# A nanobody interface with a phage tail assembly chaperone

The target is the tail assembly chaperone from Nymbaxtervirinae.

Target sequence: MSDREFRAQLVHETTRLQPVALQIVDSVHSSGDDAGARFLDAVAEAEEVGGPMWRTSLLMVLAALVPQDRSIHSLIAWAQEDAA

Starting nanobody, numbered sequentially along the chain: QVQLQESGGGLVQAGGSLRLSCAASGQTSSIKSVGWFRQAPGKEREFVALIYSDIDLTYYADSVQGRFTISRDNAETTVYLQMNSLKPEDTAVYYCAAAPRYASVRPSQYDYWGQGTQVTVSS

In silico complex, binder last:
């Protein structure tokens, strides 16, 4: 695969994966009974709709969603026992 | 508690246009996702388009990309689906759906559903 073809495929897959990535982010921040099931459903959807490089593309979209103007401690506060 | 009501369906010739509306009432401030789905006789319900309330992002099924546009009014209580260049294959009952979370293309990801509006495209 040429560099141009690789980049075009990434743009295609990351575009298709934007709703799935948002669903994943939402499920991780949820505490309801079905949050784990929604997370797994979103990952299954990513494999189904994302294309041959869906894992890489999903990671890129998720990384792009991280706000760069906040500390990591602030970003992961949801996972801490006191916060969660 | 959210109620959704679709309107704007009808009969139109191929190449024509329709605009569907989805009016939301109740606890509408909790809605994060609104999607349009459609179901033709003998077929499974399929995703058409989605819009989020707090992120400027719309997303479309490949079959309607470039022909359909999803939008919302300034009060964000009504979502529209502008359907241009209609084809006989677009004939279906169209449903709006909403969720209090970010949802994607699967009907199971949406909590609230309208009753549907029929769109018929004659050739």
């Amino acid at each position: 695969m040429s560099d141009r073809e690789f980049r075009a495929q990434l743009v295609h897959e990351t575009t298709r994966l934007q709703p799935v990535a948002l669903q994943i982010v939402d499920s991780v921040h949820s505490s309801g009974d079905d949050a784990g099931a929604r997370f797994l459903d979103a990952v299954a959807e990513a494999e189904e709709v994302g294309g041959p490089m869906w894992r890489t593309s999903l990671l890129m979209v998720l990384a792009a969603l991280v706000p760069q103007d906040r500390s990591i401690h602030s970003l992961i506060a949801w996972a801490q026992e006191d916060a969660a | 508690q959210v109620q959704l009501q679709e309107s704007g369906g009808g009969l139109v010739q191929a190449g024509g246009s329709l605009r569907l509306s989805c009016a939301a009432s109740g606890q509408t401030s909790s809605i994060k996702s609104v999607g349009w789905f459609r179901q033709a006789p003998g077929k499974e319900r399929e995703f058409v388009a989605l819009i989020y309330s707090d992120i400027d992002l719309t997303y479309y099924a490949d079959s309607v990309q470039g022909r359909f546009t999803i939008s919302r009014d300034n009060a964000e209580t009504t979502v529209y689906l502008q359907m241009n260049s209609l084809k006989p294959e677009d004939t279906a009952v169209y449903y709006c759906a909403a969720a209090p979370r970010y949802a994607s293309v699967r009907p199971s990801q949406y909590d609230y559903w309208g009753q549907g509006t029929q769109v018929t495209v004659s050739s």

All structures and effects described here were computed, and none has been confirmed by experiment.

## The binder loops around target P19

The first mutant combined Y52W and Y59W in the binder's CDR2, and predicted affinity fell sharply. Both tyrosines had rested against target P19, with Y52 also touching L22 and Y59 touching R16. The mutant could not be placed reliably on the target. Tryptophan may have been too bulky at one or both sites, and the starting design remained the baseline.

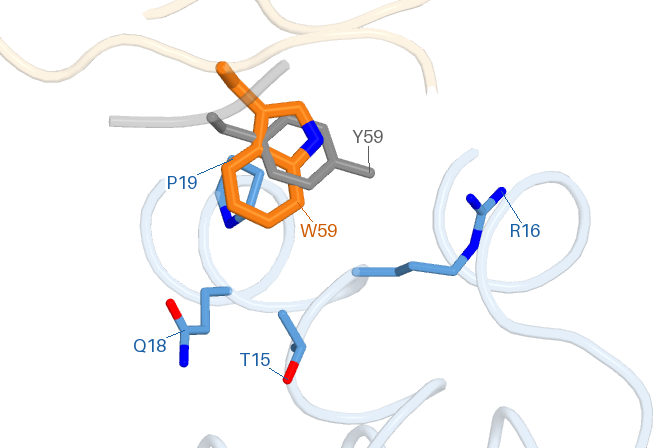
Binder Y59W beside target T15, R16, Q18 and P19, with the old side chain gray, the new one orange and target residues blue. The close-ups each come from a single predicted structure, whose polar contacts are dashed; the description keeps to bonds found in a majority of the models.

With S104P in CDR3, predicted binding was greatly reduced. The serine had touched target P19 and hydrogen-bonded to E45, whereas the mutant had no dependable binding pose. Proline lacks a hydroxyl and restricts the backbone, either of which could have unsettled the loop.

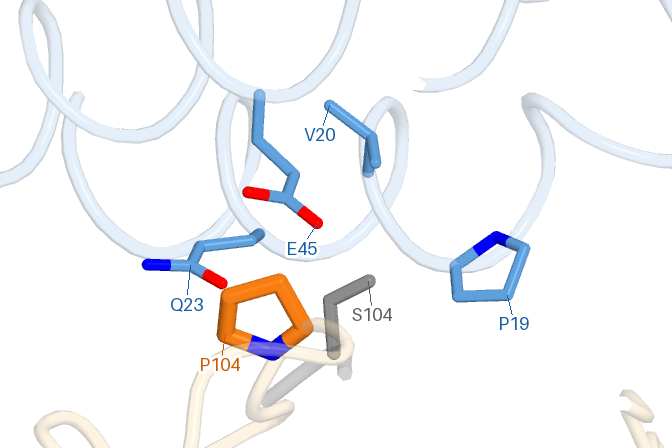
Binder S104P with target P19, V20, Q23 and E45.

The CDR2 pair L50F and Y52R ranked far lower than the baseline. Both original residues had lain against target P19, and no convincing complex emerged once they were replaced. A larger ring at 50 or a charge facing the nonpolar P19 and L22 could have been responsible.

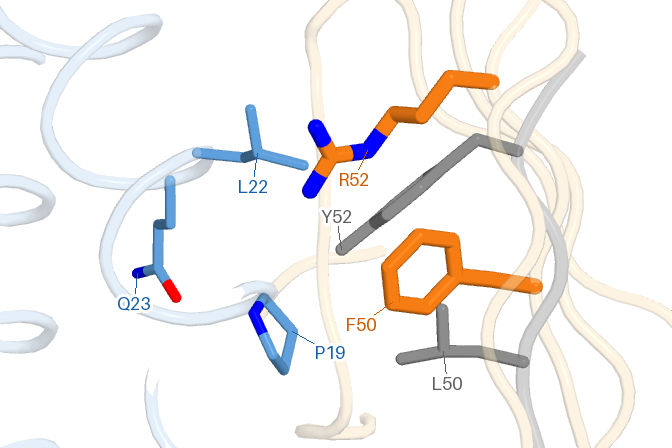
Binder Y52R and L50F near target P19, L22 and Q23.

## CDR3 and the target's acidic residues

Predicted affinity decreased when V105A and R106K were made together. Both original side chains had leaned on target E45, and R106 had formed salt bridges with D41 and E48. The mutant's pose was uncertain. Alanine offers less packing surface, and lysine spans neighboring carboxylates less readily than arginine, so either loss might have mattered. The baseline stayed as it was.

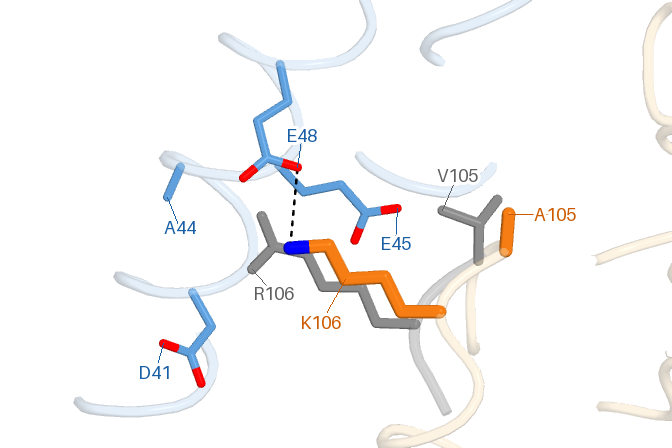
Binder R106K and V105A with target D41, A44, E45 and E48.

The S104T mutant had much lower predicted affinity. Threonine kept a hydroxyl that could in principle reach target E45, yet no trustworthy pose was found. Branching so close to the backbone may have suited this loop position poorly.

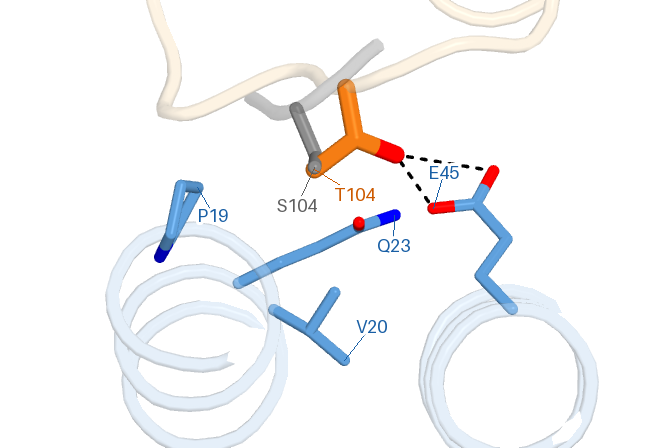
Binder S104T among target P19, V20, Q23 and E45.

Y102H together with S104Y improved predicted binding, and this mutant became the baseline. Binder H102 preserved the tyrosine's packing against target L22 and D26 while adding hydrogen bonds to D26, including one through the backbone. Y104 gave up the serine's hydrogen bond to E45, but lay across P19, V20 and E45 and hydrogen-bonded to the backbone of R16.

CDR2 contacts shifted too: binder Y59 traded target R16 for packing and a hydrogen bond with Q18, while L50 eased away from P19 and L57 from Q18. Both new CDR3 residues plausibly helped, but their contributions could not be separated.

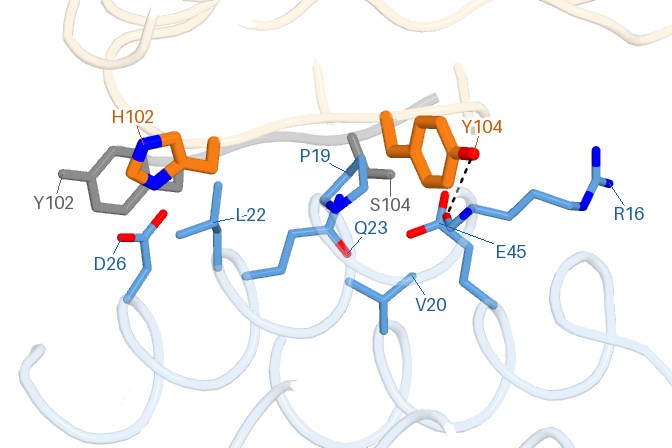
Binder S104Y and Y102H with target R16, P19, V20, L22, Q23, D26 and E45.

## The CDR2 edge and the binder's arginines

Y52P with L57I left predicted binding essentially unchanged, and neither mutation was kept. Binder P52 lost the tyrosine's contact with target L22, and I57 only grazed Q18, as the leucine had. Meanwhile, binder L50 returned to P19 and H102 picked up Q23, perhaps compensating. An aromatic ring at 52 thus appeared dispensable in this background.

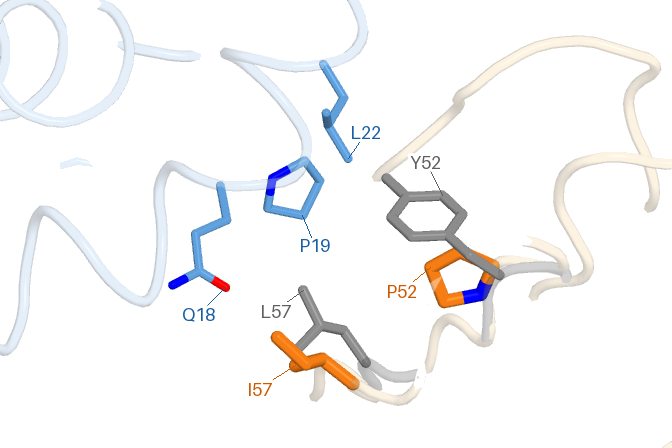
Binder Y52P and L57I near target Q18, P19 and L22.

Predicted affinity dropped steeply for the mutant carrying Y52K and R101V, which had no reliable pose. Binder R101 had sat against target R38, so removing that like-charge pairing might have seemed helpful. However, valine also removed the packing there, and K52 put a charge where tyrosine had met target L22. Both arginine and lysine at 52 had now appeared in much weaker predictions, though each came with another mutation.

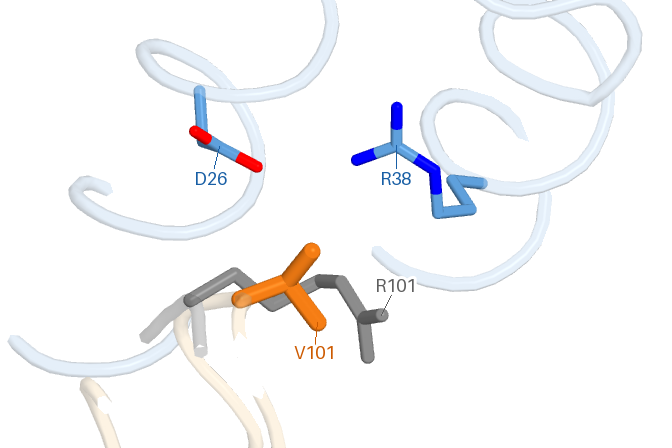
Binder R101V near target D26 and R38.

On its own, R106I greatly reduced predicted binding. The arginine had lain along target D41, A44 and E45, with salt bridges to D41 and E48, whereas isoleucine merely brushed E45. Binder V105 also lost its packing and backbone hydrogen bond with E45, and Y59 stopped packing against Q18. This suggested that a long, positive side chain held CDR3 against the acidic patch, so R106 stayed.

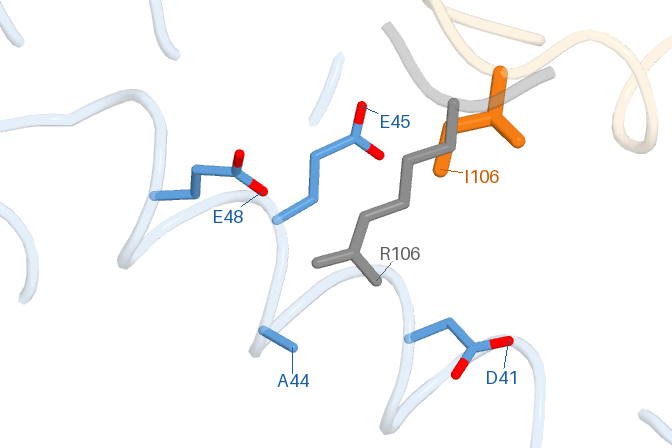
Binder R106I facing target D41, A44, E45 and E48.

## Side chains along the target's R16–D26 stretch

Y52F increased predicted affinity and was carried forward into the baseline. Where the tyrosine had packed only against target L22, phenylalanine met both P19 and L22. Binder L50 also regained P19, and Y104 reached V49. Removing the hydroxyl probably let the ring settle more closely onto this nonpolar surface.

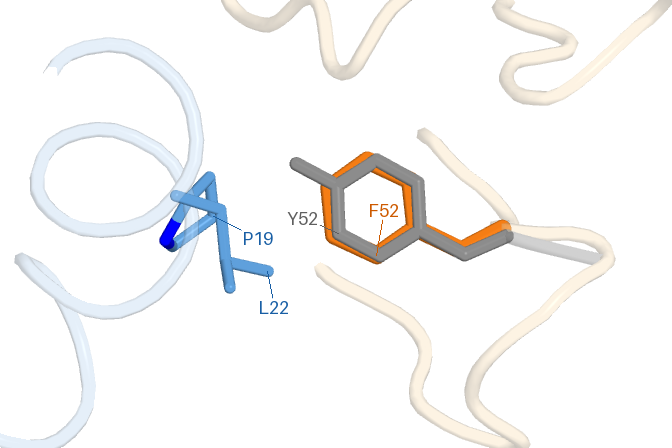
Binder Y52F beside target P19 and L22.

The paired reversions H102Y and Y104S ranked far lower and left the pose unresolved. They removed the histidine that hydrogen-bonded to target D26 and the tyrosine that covered P19, V20, E45 and V49. The result supported the value of the H102 and Y104 pair without showing which mattered more, and both were retained.

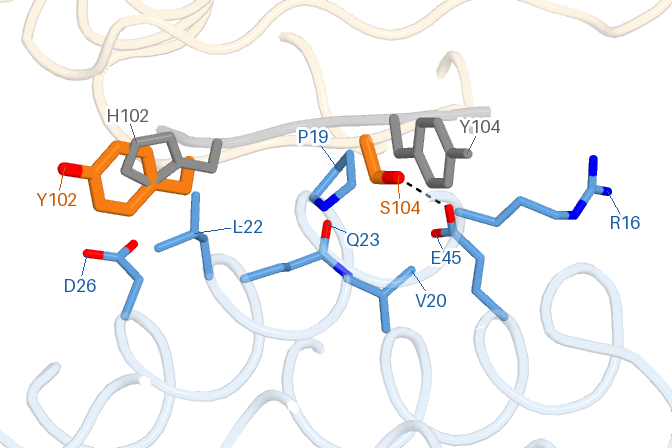
Binder Y104S and H102Y with target R16, P19, V20, L22, Q23, D26 and E45.

Predicted affinity was higher with I55V and Y59M, and both CDR2 mutations entered the baseline. The shorter V55 made only marginal contact with target L22. M59 gave up the tyrosine's packing and hydrogen bond with Q18, lying against R16 and P19 instead. Binder L57 now packed against Q18 and P19, and H102 gained a backbone hydrogen bond to Q23. A flexible methionine and a smaller valine may have let their neighbors fit better, though neither was tested alone.

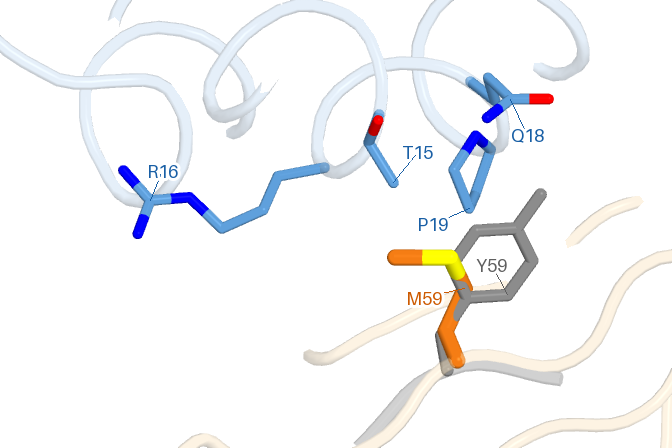
Binder Y59M with target T15, R16, Q18 and P19.

Y104E caused a large decrease in predicted affinity, and no credible pose remained. The tyrosine had spanned target P19, V20 and E45 and hydrogen-bonded to the R16 backbone. Glutamate probably covered that surface poorly while bringing negative charge close to E45, and the baseline kept Y104.

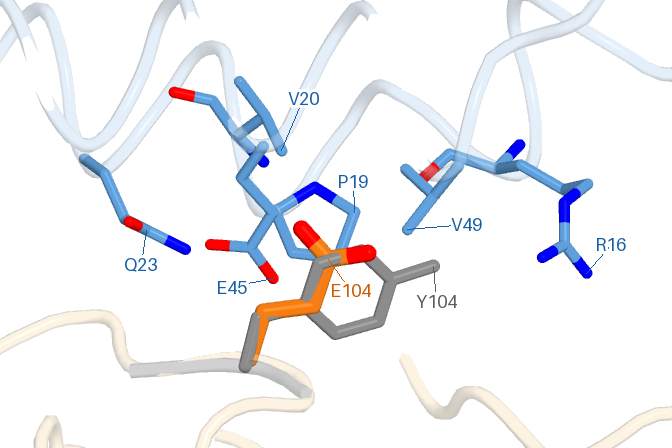
Binder Y104E among target R16, P19, V20, Q23, E45 and V49.

## The flanks and center of the interface

A mutant with L57Y and R101I ranked far below the baseline and could not be positioned with confidence. Binder L57 had fitted against target Q18 and P19, where tyrosine may have been too large. R101 had shown only its like-charge proximity to target R38, so the contacts offered no reason why replacing it should hurt.

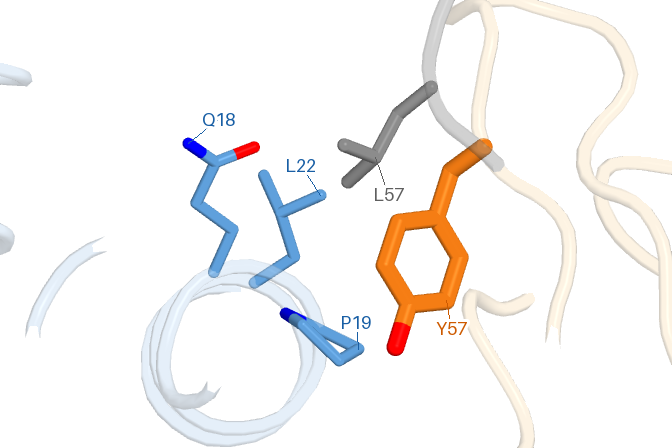
Binder L57Y near target Q18, P19 and L22.

Combining R106K with Q109R in CDR3 reduced predicted binding, so neither was adopted. Binder K106 kept the salt bridge to target E48 and the packing against E45, but lost D41 and A44. R109 formed a salt bridge with E45, packed against D41 and hydrogen-bonded to its backbone, replacing the glutamine's hydrogen bonds to Q23, D41 and E45. Extra positive charge was apparently not enough, perhaps because the original pair had better geometry.

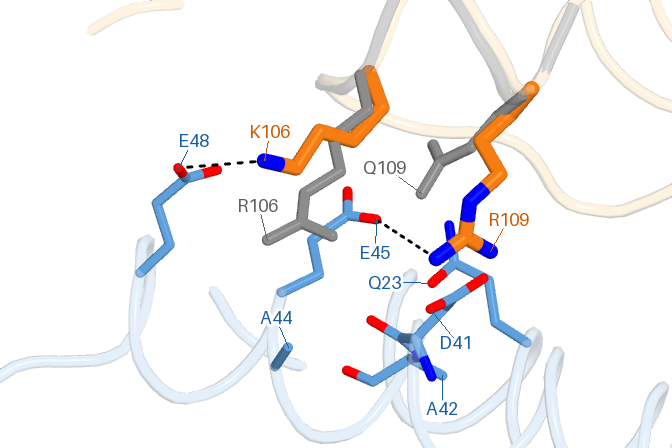
Binder Q109R and R106K with target Q23, D41, A42, A44, E45 and E48.

With R101P and Y104K, predicted affinity was far lower, and the baseline stood. No secure pose was obtained. Lysine might have complemented target E45, but it lacked the ring that had covered P19 and V20, while proline at 101 could have distorted CDR3. Either mutation might account for the loss.

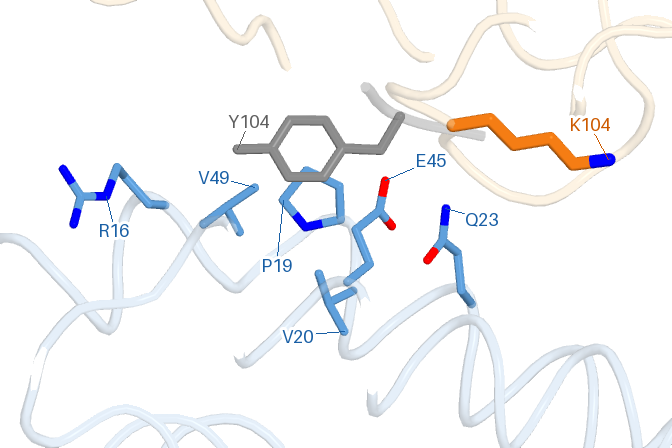
Binder Y104K, laid onto the baseline's pose, with target R16, P19, V20, Q23, E45 and V49.

## What the predictions favor for this target

The best design carried Y52F, I55V, Y59M, Y102H and S104Y. Its predicted affinity was far higher than that of the starting nanobody, although its modelled interface was only moderately confident.

Final sequence: QVQLQESGGGLVQAGGSLRLSCAASGQTSSIKSVGWFRQAPGKEREFVALIFSDVDLTMYADSVQGRFTISRDNAETTVYLQMNSLKPEDTAVYYCAAAPRHAYVRPSQYDYWGQGTQVTVSS

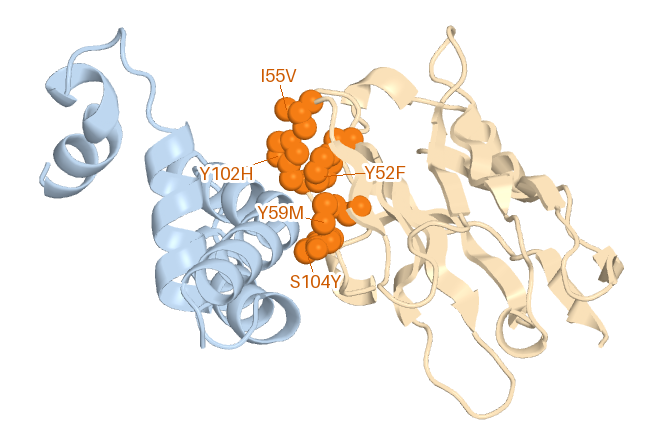
The final complex, with the target pale blue, the binder pale orange and side chains that differ from the start as orange spheres.

Around target P19 and L22, the predictions favored nonpolar side chains of moderate size: binder L50, F52, L57 and M59. Phenylalanine at 52 was the only improvement isolated to a single mutation, although proline was tolerated there alongside L57I. Mutants that enlarged these positions or put a charge at 52 all ranked far lower, but each contained a second change.

In CDR3, the favored pair was H102, hydrogen-bonding to target Q23 and D26, and Y104, covering P19, V20 and E45 while reaching the R16 backbone. The acidic patch was best served by binder R106 bridging target D41 and E48, with V105 against E45 and V49, and Q109 hydrogen-bonding to Q23, D41 and E45. The role of binder R101 remained unclear: it sat near target R38, yet every mutant replacing it ranked far lower, always with another mutation present.

The clearest substitutions to avoid were those that sharply reduced predicted binding on their own: proline, threonine or glutamate at binder position 104, and isoleucine in place of R106.